# Fitting a nanobody to a RelE/ParE family toxin

A surface that mixes hydrophobic side chains with lysines poses a double problem: a binder has to cover the greasy atoms while leaving the charged tips with water or a polar partner. The target here, a Bacteroidota RelE/ParE family toxin from a type II toxin-antitoxin system, presented such a surface, largely on helices.

Target sequence: MEVRFRNIYLEKLFQGIEIKKKPLYSEETVIGFKKAIIKIAMADNSVQLRKLKSLHFEALKGNRQGQYSIRVNKKYRLIFTFEQTQIVISEVVMIEELSNHYK

Starting nanobody (VHH): QVQLVESGGGLVQAGGSLRLSCTASGYSVSDLALAWYRQAPGKERELVAAIILLNDILYADSVKGRFTISRDNTKNTVSLQMDSLKPEDTAVYYCNAILVEKGSFQLDFFWGQGTQVTVSS

Backbone model:
């Protein structure tokens, strides 16, 4: 699937462009972020994406209804939406933050 | 720019084994994300196995434990060892590489020509 970024910071982070501000994420999380996006791009559609169980693909609920997530690492998930034939990358969020949204 | 040539397809009996190989040119396989896809007649193409950057390996659930993807940086190849083959594994298998160019937000996909794998009952 084609991938876009809603956030310029995440776009630059994926490209490997130097970011003037203090990094928001560790090198390990940045690597996981890049890997997650490549894995999304390898799926031809959402049905194929669900078949990749190691990604932990989830539809979010509540105030995040209409958003989806996949695993980045033990601490973070990648948040995205489906827009036509594209995946739009929205943010990288701590797992604990997502759990609070369900309560 | 990235050219991929597949080999190793053929006819095999159920329960048998087959090894697919894919040779890359134009880039080192150590700099690429590498995958095998398959497509059976009348079905959607599906991801079978992938090596992501830093040797992160991904398998479709249907092949986990039976198939092994590997990379040889010296020969610039990616291989798929397929064991315990089933008739359901019958498909054209495609080698794929993904190049992430510096300064780009687009992923460049490169495909091999495909190699037929037929598993008889």
């Amino acid at each position: 699937m084609e991938v876009r970024f809603r956030n310029i910071y995440l776009e630059k982070l994926f490209q490997g462009i130097e970011i003037k501000k203090k990094p928001l994420y560790s090198e390990e999380t940045v690597i996981g972020f890049k890997k997650a996006i490549i894995k999304i791009a390898m799926a031809d559609n959402s049905v194929q994406l669900r078949k990749l169980k190691s990604l932990h693909f989830e539809a979010l609920k509540g105030n995040r209804q209409g958003q989806y997530s996949i695993r980045v690492n033990k601490k973070y998930r990648l948040i995205f939406t489906f827009e036509q034939t594209q995946i739009v990358i929205s943010e990288v969020v701590m797992i604990e933050e997502l759990s609070n949204h369900y309560k | 720019q990235v050219q991929l040539v597949e080999s190793g397809g053929g006819l095999v009996q159920a329960g048998g084994s087959l090894r697919l190989s894919c040779t890359a040119s134009g880039y080192s396989v150590s700099d690429l994300a590498l995958a095998w896809y398959r497509q059976a007649p009348g079905k959607e193409r599906e991801l079978v196995a992938a090596i992501i950057l830093l040797n992160d390996i991904l398998y479709a659930d249907s092949v986990k434990g039976r198939f092994t993807i590997s990379r040889d940086n010296t020969k610039n190849t990616v291989s798929l060892q397929m064991d315990s083959l089933k008739p359901e594994d019958t498909a054209v298998y495609y080698c794929n590489a993904i190049l992430v160019e510096k300064g780009s937000f687009q992923l460049d996909f490169f495909w091999g020509q495909g190699t037929q794998v037929t598993v008889s009952s």

No binding measurements enter this account; every structure and effect is a prediction. Each candidate was compared with the parent sequence, meaning the best design up to that point. Residues are numbered sequentially along each chain, without an antibody numbering scheme.

## CDR2 and the lysine-bearing helix

When I52F, L53M, S104N and F109Y were applied, predicted binding went down. Binder Ile52 had nestled among target Lys35, Ile38, Lys39 and Met42, whereas phenylalanine reached only Lys39 and Met42. Binder position 53 traded target Ile38 for Lys35, and Tyr109 lost the hold that Phe109 had on target Ala41. Poorer hydrophobic coverage was a plausible cause, though no single change could be blamed.

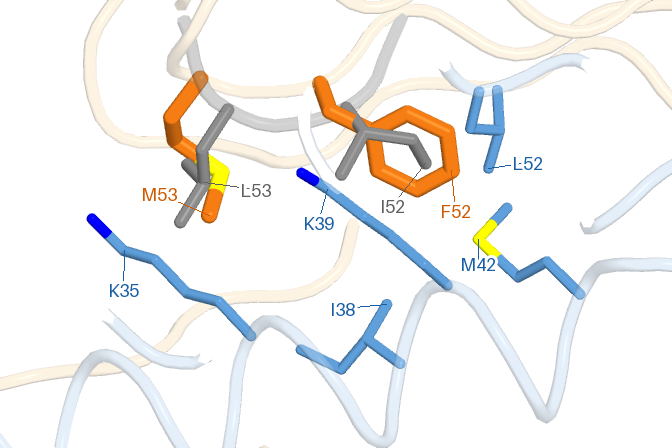
I52F and L53M near target Lys35, Ile38, Lys39 and Met42, with the old binder laid onto the new pose (old side chains gray, new ones orange, target residues blue). Only one of the repeated predictions is pictured each time, with dashes for its possible hydrogen bonds; a bond that most other predictions lack is treated as absent in the text.

For binding the target, A35E with D56R was predicted to be severely detrimental. Binder Asp56 had formed a salt bridge with target Lys39, and binder Ala35 had grazed target Met42. The candidate could not be placed reliably, but the old contacts suggested two liabilities: a positive charge facing lysines, and a carboxylate beside a hydrophobic patch.

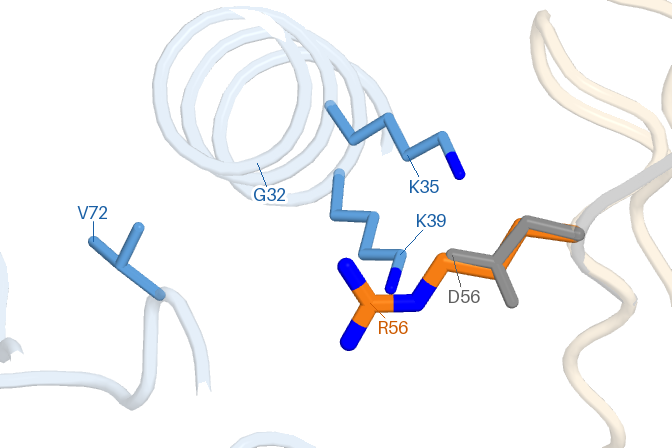
D56R near target Lys35 and Lys39, with the candidate laid onto the earlier design's pose.

Versus the parent sequence, the candidate with L53R and L58E was predicted to bind worse. Binder Glu58 gained a salt bridge to target Lys39 and a hydrogen bond to target Ser54. However, the replaced leucines had covered target Ile38 and Leu52, and Arg53 only brushed target Lys35. The new polar bonds apparently did not repay the lost packing.

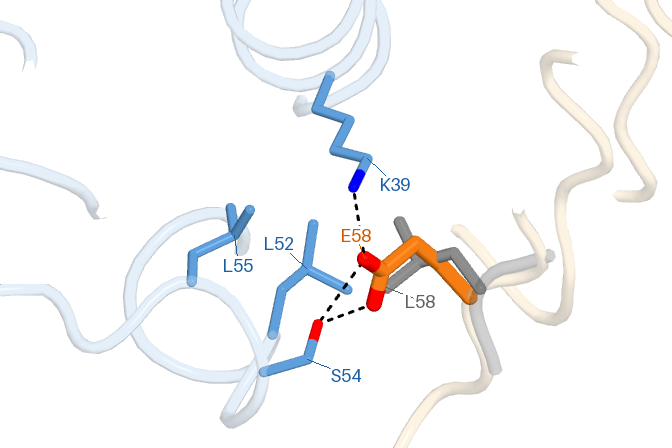
L58E among target Lys39, Leu52, Ser54 and Leu55.

With L34A, L53S, S104E and F109I, the modelled nanobody bound less readily. Binder Ser53 hydrogen-bonded to target Lys35 and Glu104 made a backbone hydrogen bond with target Gln15, while binder position 34 stayed marginal. Positions 53 and 109 gave up target Ile38 and Ala41, respectively, so this again looked like a poor exchange of packing for polar bonds.

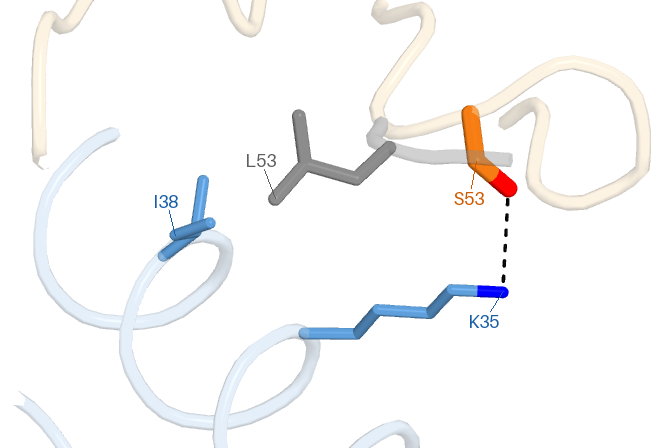
L53S beside target Lys35 and Ile38.

When L54W and F105Y were introduced, predicted binding stayed flat, and the parent sequence was retained. Binder Trp54 kept the leucine's contact with target Ile31 and added Lys35. Tyr105 lay against target Phe5, Glu11 and Gln15 as phenylalanine had, so its hydroxyl offered no evident advantage.

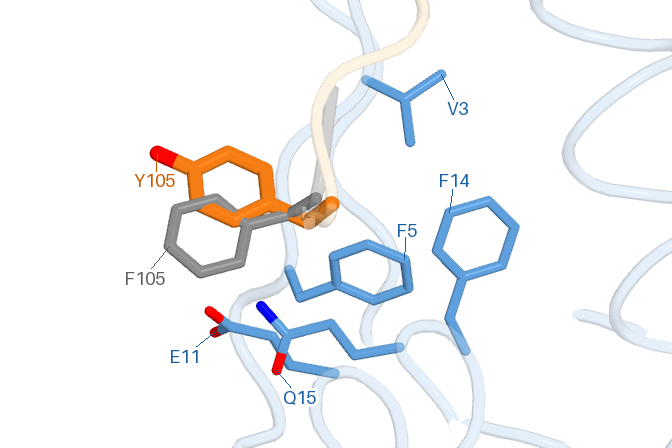
F105Y beside target Phe5, Glu11, Phe14 and Gln15.

In terms of predicted binding, A33N with I52V was beneficial, and both changes entered the parent sequence. Binder Asn33 rested against target Ile38, which alanine had scarcely reached. Val52, one carbon smaller than isoleucine, still met target Lys35, Ile38, Lys39 and Met42, although binder Leu54 left target Ile31. Growing one side chain while trimming the other may have improved the fit to the helix.

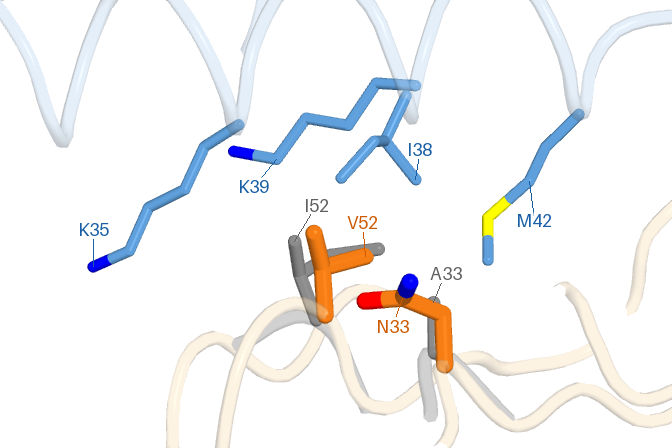
I52V and A33N against target Lys35, Ile38, Lys39 and Met42.

Against this new parent sequence, V52F with G103Q bound worse in the prediction. The pose shifted: binder Phe52 lost target Lys35, Asn33 left target Ile38, and Leu53 left target Lys34 and Lys35. The backbone hydrogen bond between binder Gly103 and target Gln15 also vanished. Phe52 had now appeared in two losing candidates, suggesting excess bulk, though neither isolated it.

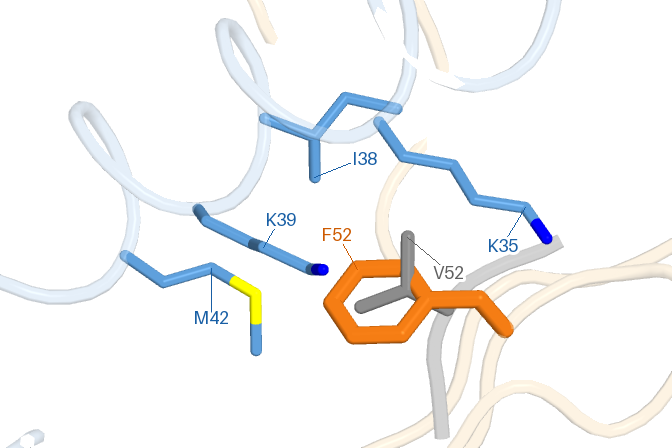
V52F against target Lys35, Ile38, Lys39 and Met42.

Carrying D56Y and G103H, the nanobody was predicted to bind far less readily. No dependable pose emerged, so the new contacts were unknown. In the parent sequence, Asp56 had paired with target Lys35 and Lys39, and Gly103 had bonded to the backbone of target Gln15. Tyrosine could not supply that negative charge, which may explain part of the drop.

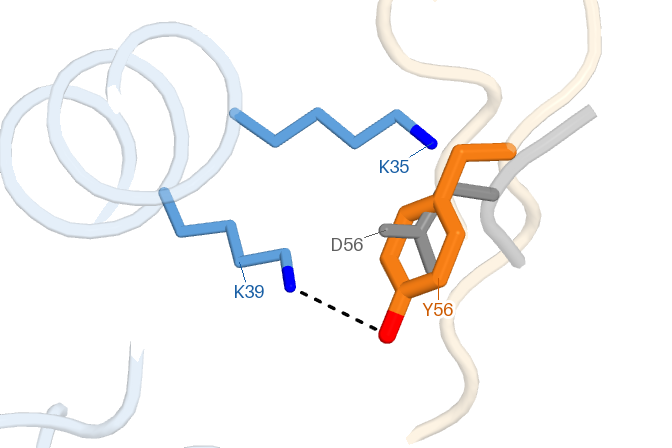
D56Y beside target Lys35 and Lys39.

## CDR3 and the surface around target Phe14

When N33Y and F105E were applied, computed binding fell steeply. Binder Phe105 had lain against target Phe5, Phe14 and Gln15; glutamate abandoned the aromatic partners and sat near the like charge of target Glu11. Repulsion was a plausible cost. So was the larger Tyr33, which kept target Ile38 while binder Leu53 lost both that residue and target Lys34.

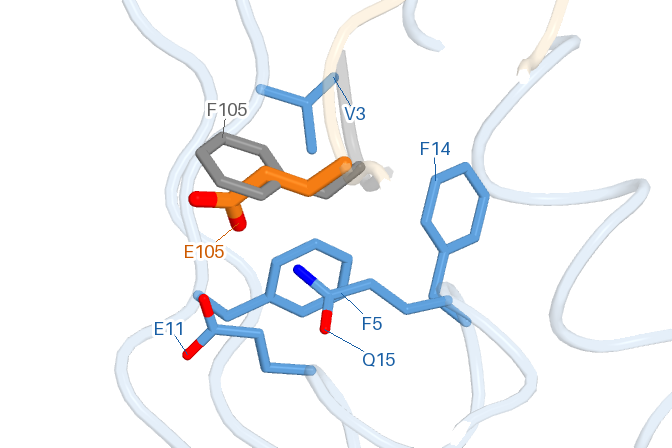
F105E among target Phe5, Glu11, Phe14 and Gln15.

As far as predicted binding went, N55D with L107M was beneficial, and both were carried forward. Binder Met107 kept the leucine's contact with target Phe14 and also reached Ala41. Asp55 had no stable partner, and Asp56 lost its salt bridge to target Lys35. The contacts pointed to methionine's longer, flexible chain, although the changes were not tested separately.

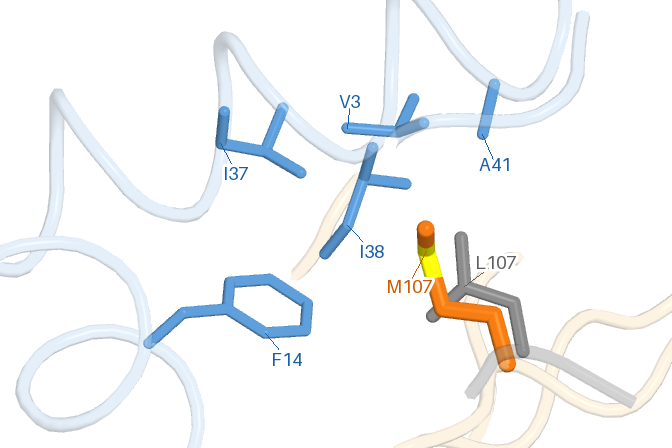
L107M among target Val3, Phe14, Ile37, Ile38 and Ala41.

Compared with the updated parent sequence, L53I with V100P was expected to bind far worse. Binder Leu53 had spanned target Lys34, Lys35 and Ile38, but isoleucine held only Lys35. Pro100 lost the valine's contact with target Phe14, and the backbone bond from Gly103 to target Gln15 disappeared. Proline restricts the backbone and may have reshaped CDR3.

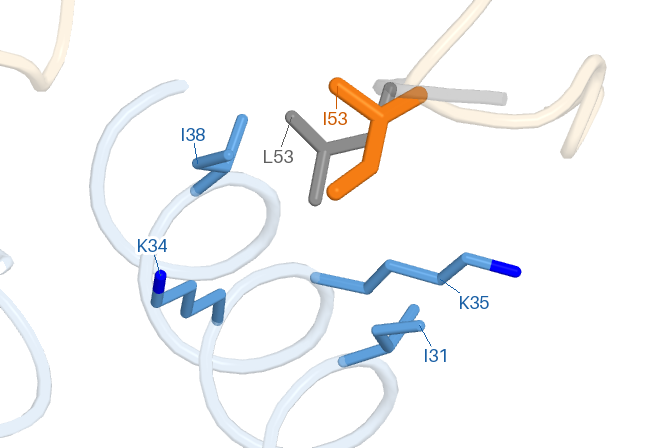
L53I near target Ile31, Lys34, Lys35 and Ile38.

After G103Q and M107V, the modelled nanobody bound much less readily. Binder Val107 lost target Phe14 and hardly reached Ala41, consistent with a side chain too short for the site. Target Gln15 also lost its backbone bond to binder position 103 and its packing with Phe105, so either change could have contributed.

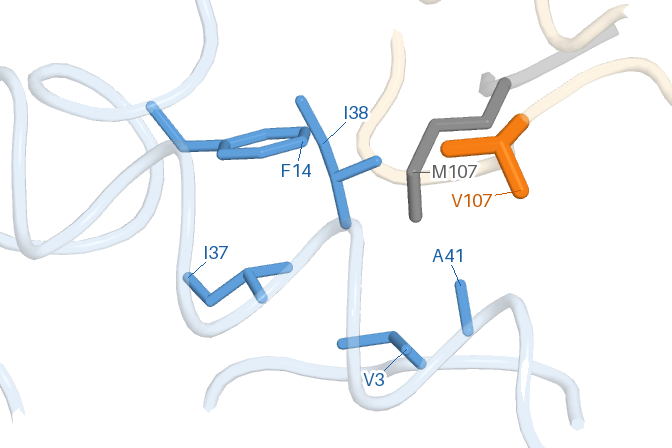
M107V among target Val3, Phe14, Ile37, Ile38 and Ala41.

When K102Y and F105S were made, predicted binding held level, and neither was kept. Binder Lys102 had only skimmed target Gln15, while tyrosine lay against target Gly16 and hydrogen-bonded to its backbone. Ser105 retained target Gln15 and hydrogen-bonded to Glu11. Either the ring at 105 was dispensable here or the new contacts offset its loss.

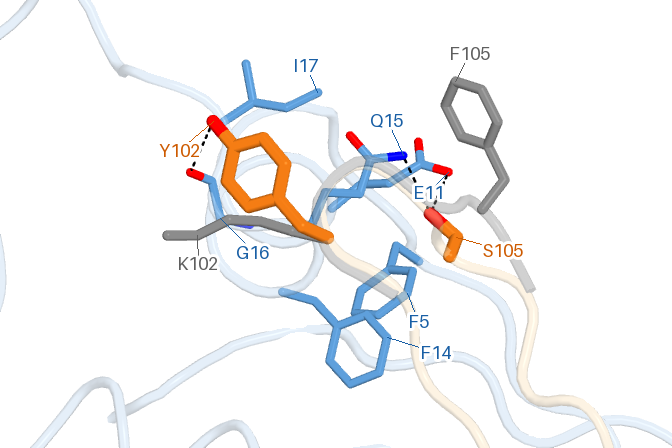
F105S and K102Y near target Glu11, Phe14, Gln15 and Gly16.

## Around target Ile38 and Met42

For modelled binding, V52M with K102Q was detrimental. Binder Met52 kept the valine's partners, and Gln102 engaged target Gly16 much as tyrosine had. Neighbouring Leu53, however, lost its packing against target Lys34, Lys35 and Ile38, gaining a backbone hydrogen bond with Lys35 instead. A longer residue at 52 may have dislodged its neighbour.

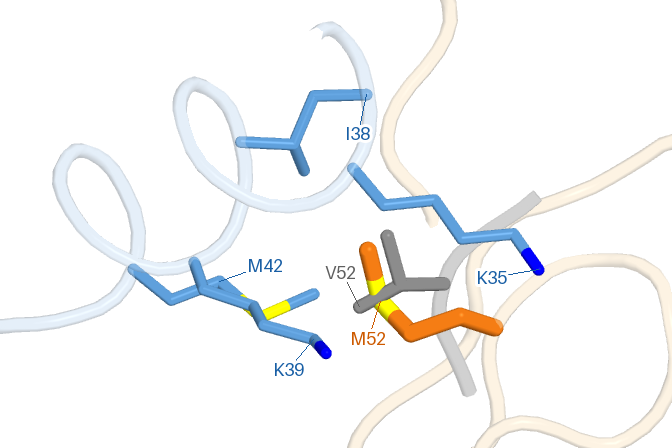
V52M against target Lys35, Ile38, Lys39 and Met42.

Relative to the parent sequence, N33F with S104A was predicted to bind far worse. Binder Phe33 still touched target Ile38, and position 104 remained at the fringe of target Gln15. Yet binder Leu53 lost target Lys34 and Ile38, just as it had alongside Tyr33. The repetition suggested that a ring at 33 crowded CDR2 away from the helix.

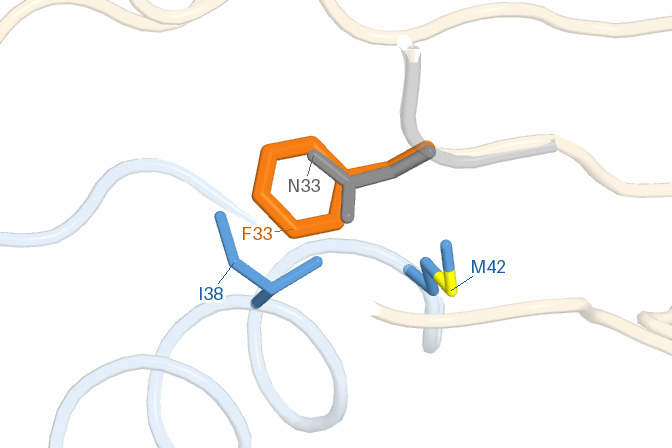
N33F beside target Ile38 and Met42.

## Along CDR2 and CDR3

Given D56V, G103A, S104H and F105W, the nanobody bound far less readily in the prediction. Binder Trp105 spread beyond target Gln15 onto Phe5, Glu11 and Phe14, while His104 stayed peripheral. But Val56 could not form the salt bridge to target Lys39, and Ala103 lost the backbone bond to target Gln15. Broader aromatic packing apparently could not cover those losses.

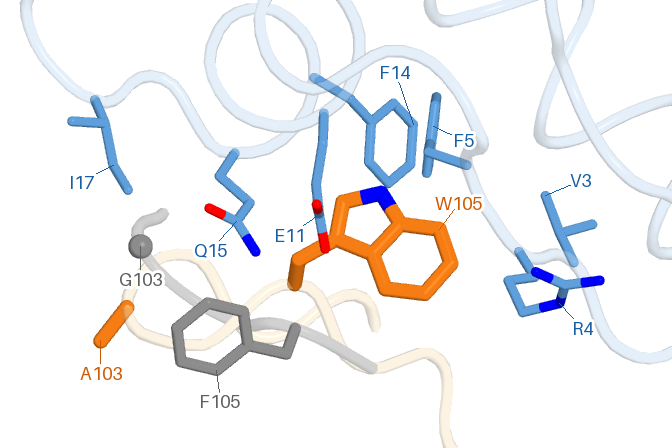
F105W and G103A near target Phe5, Glu11, Phe14, Gln15 and Ile17.

When L34V, V52Y, I98G and M107W were combined, predicted binding dropped sharply, leaving no trustworthy pose. Binder Leu34 had been marginal, but Val52 and Ile98 had both touched target Met42, and Met107 had bridged target Phe14 and Ala41. Removing one of these side chains and enlarging two plausibly spoiled the hydrophobic centre.

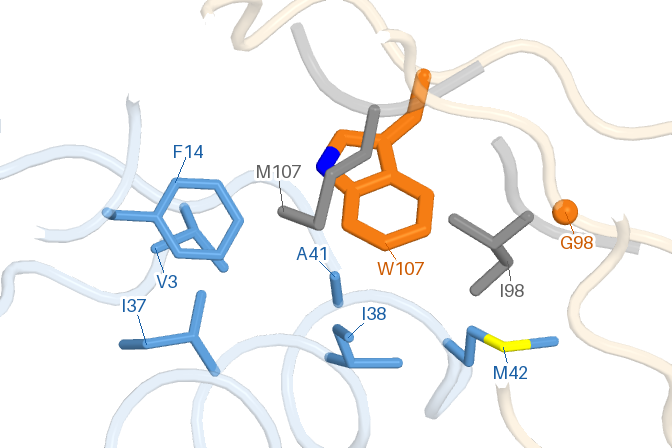
M107W and I98G near target Phe14, Ile38, Ala41 and Met42.

For binding the target, the set L54G, I57L, K102Y and G103F was predicted to be beneficial, and it was kept. Binder Tyr102 settled against target Phe14 and Lys34, where lysine had contributed little. Phe103 retained a backbone hydrogen bond with target Gln15 and added packing on Gln15 and Ile17, so glycine was not required there. Binder positions 54 and 57 had no stable target contact before or after, although indirect effects remained possible. In the framework, Glu46 gained a salt bridge to target Lys51 as Arg45 lost one to target Asp44.

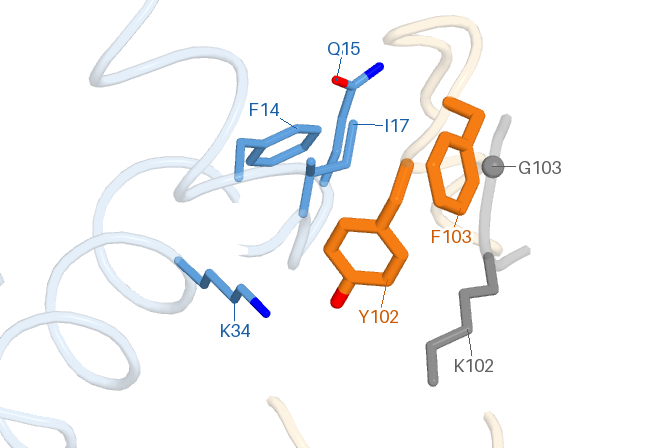
G103F and K102Y near target Phe14, Gln15, Ile17 and Lys34, with the old binder laid onto the new pose.

## The whole interface

That candidate was the best overall, carrying A33N, I52V, L54G, N55D, I57L, K102Y, G103F and L107M. It was predicted to bind far better than the starting nanobody, with a confidently modelled interface.

Final sequence: QVQLVESGGGLVQAGGSLRLSCTASGYSVSDLNLAWYRQAPGKERELVAAIVLGDDLLYADSVKGRFTISRDNTKNTVSLQMDSLKPEDTAVYYCNAILVEYFSFQMDFFWGQGTQVTVSS

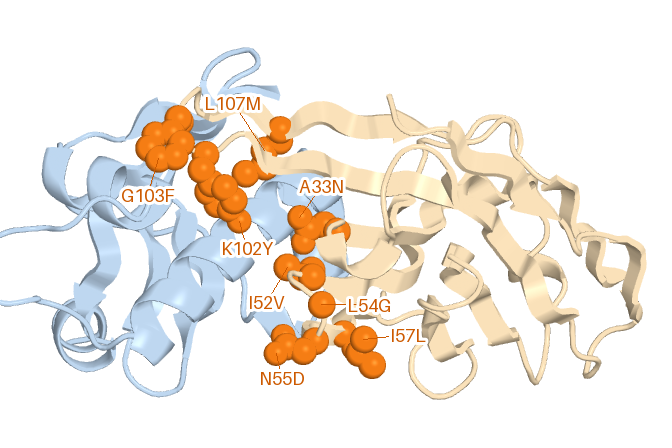
The final complex, with the target pale blue, the binder pale orange and side chains that differ from the start as orange spheres.

At the target helix bearing Ile38 and Met42, the predictions favored modest side chains on the binder: Asn33, Val52 and Leu53, supported by Tyr37, Ala50 and Ile98. Binder Leu47 and Leu58 covered nearby target Leu52. Carboxylates suited the surrounding lysines, with binder Asp56, Asp55 and Glu46 finally paired to target Lys39, Lys35 and Lys51, respectively. Every candidate that replaced Asp56 fared far worse, though each carried other changes too.

In CDR3, the predictions favored hydrophobic cover of target Phe14 by Val100, Tyr102, Phe105 and a long, flexible Met107, with Phe103 on target Gln15 and Ile17 and Phe109 on target Ala41. Backbone hydrogen bonds tied binder positions 103, 105 and 107 to target Gln15, Val3 and Met1. Position 105 also tolerated tyrosine or serine in the combinations tried.

Since all changes came in groups, the cautions are inferences. The predictions argued against rings at binder position 33, bulk at 52, replacing Leu53 or Asp56, proline at 100, a short residue at 107, negative charge beside target Glu11, and polar bonds gained at the expense of hydrophobic packing.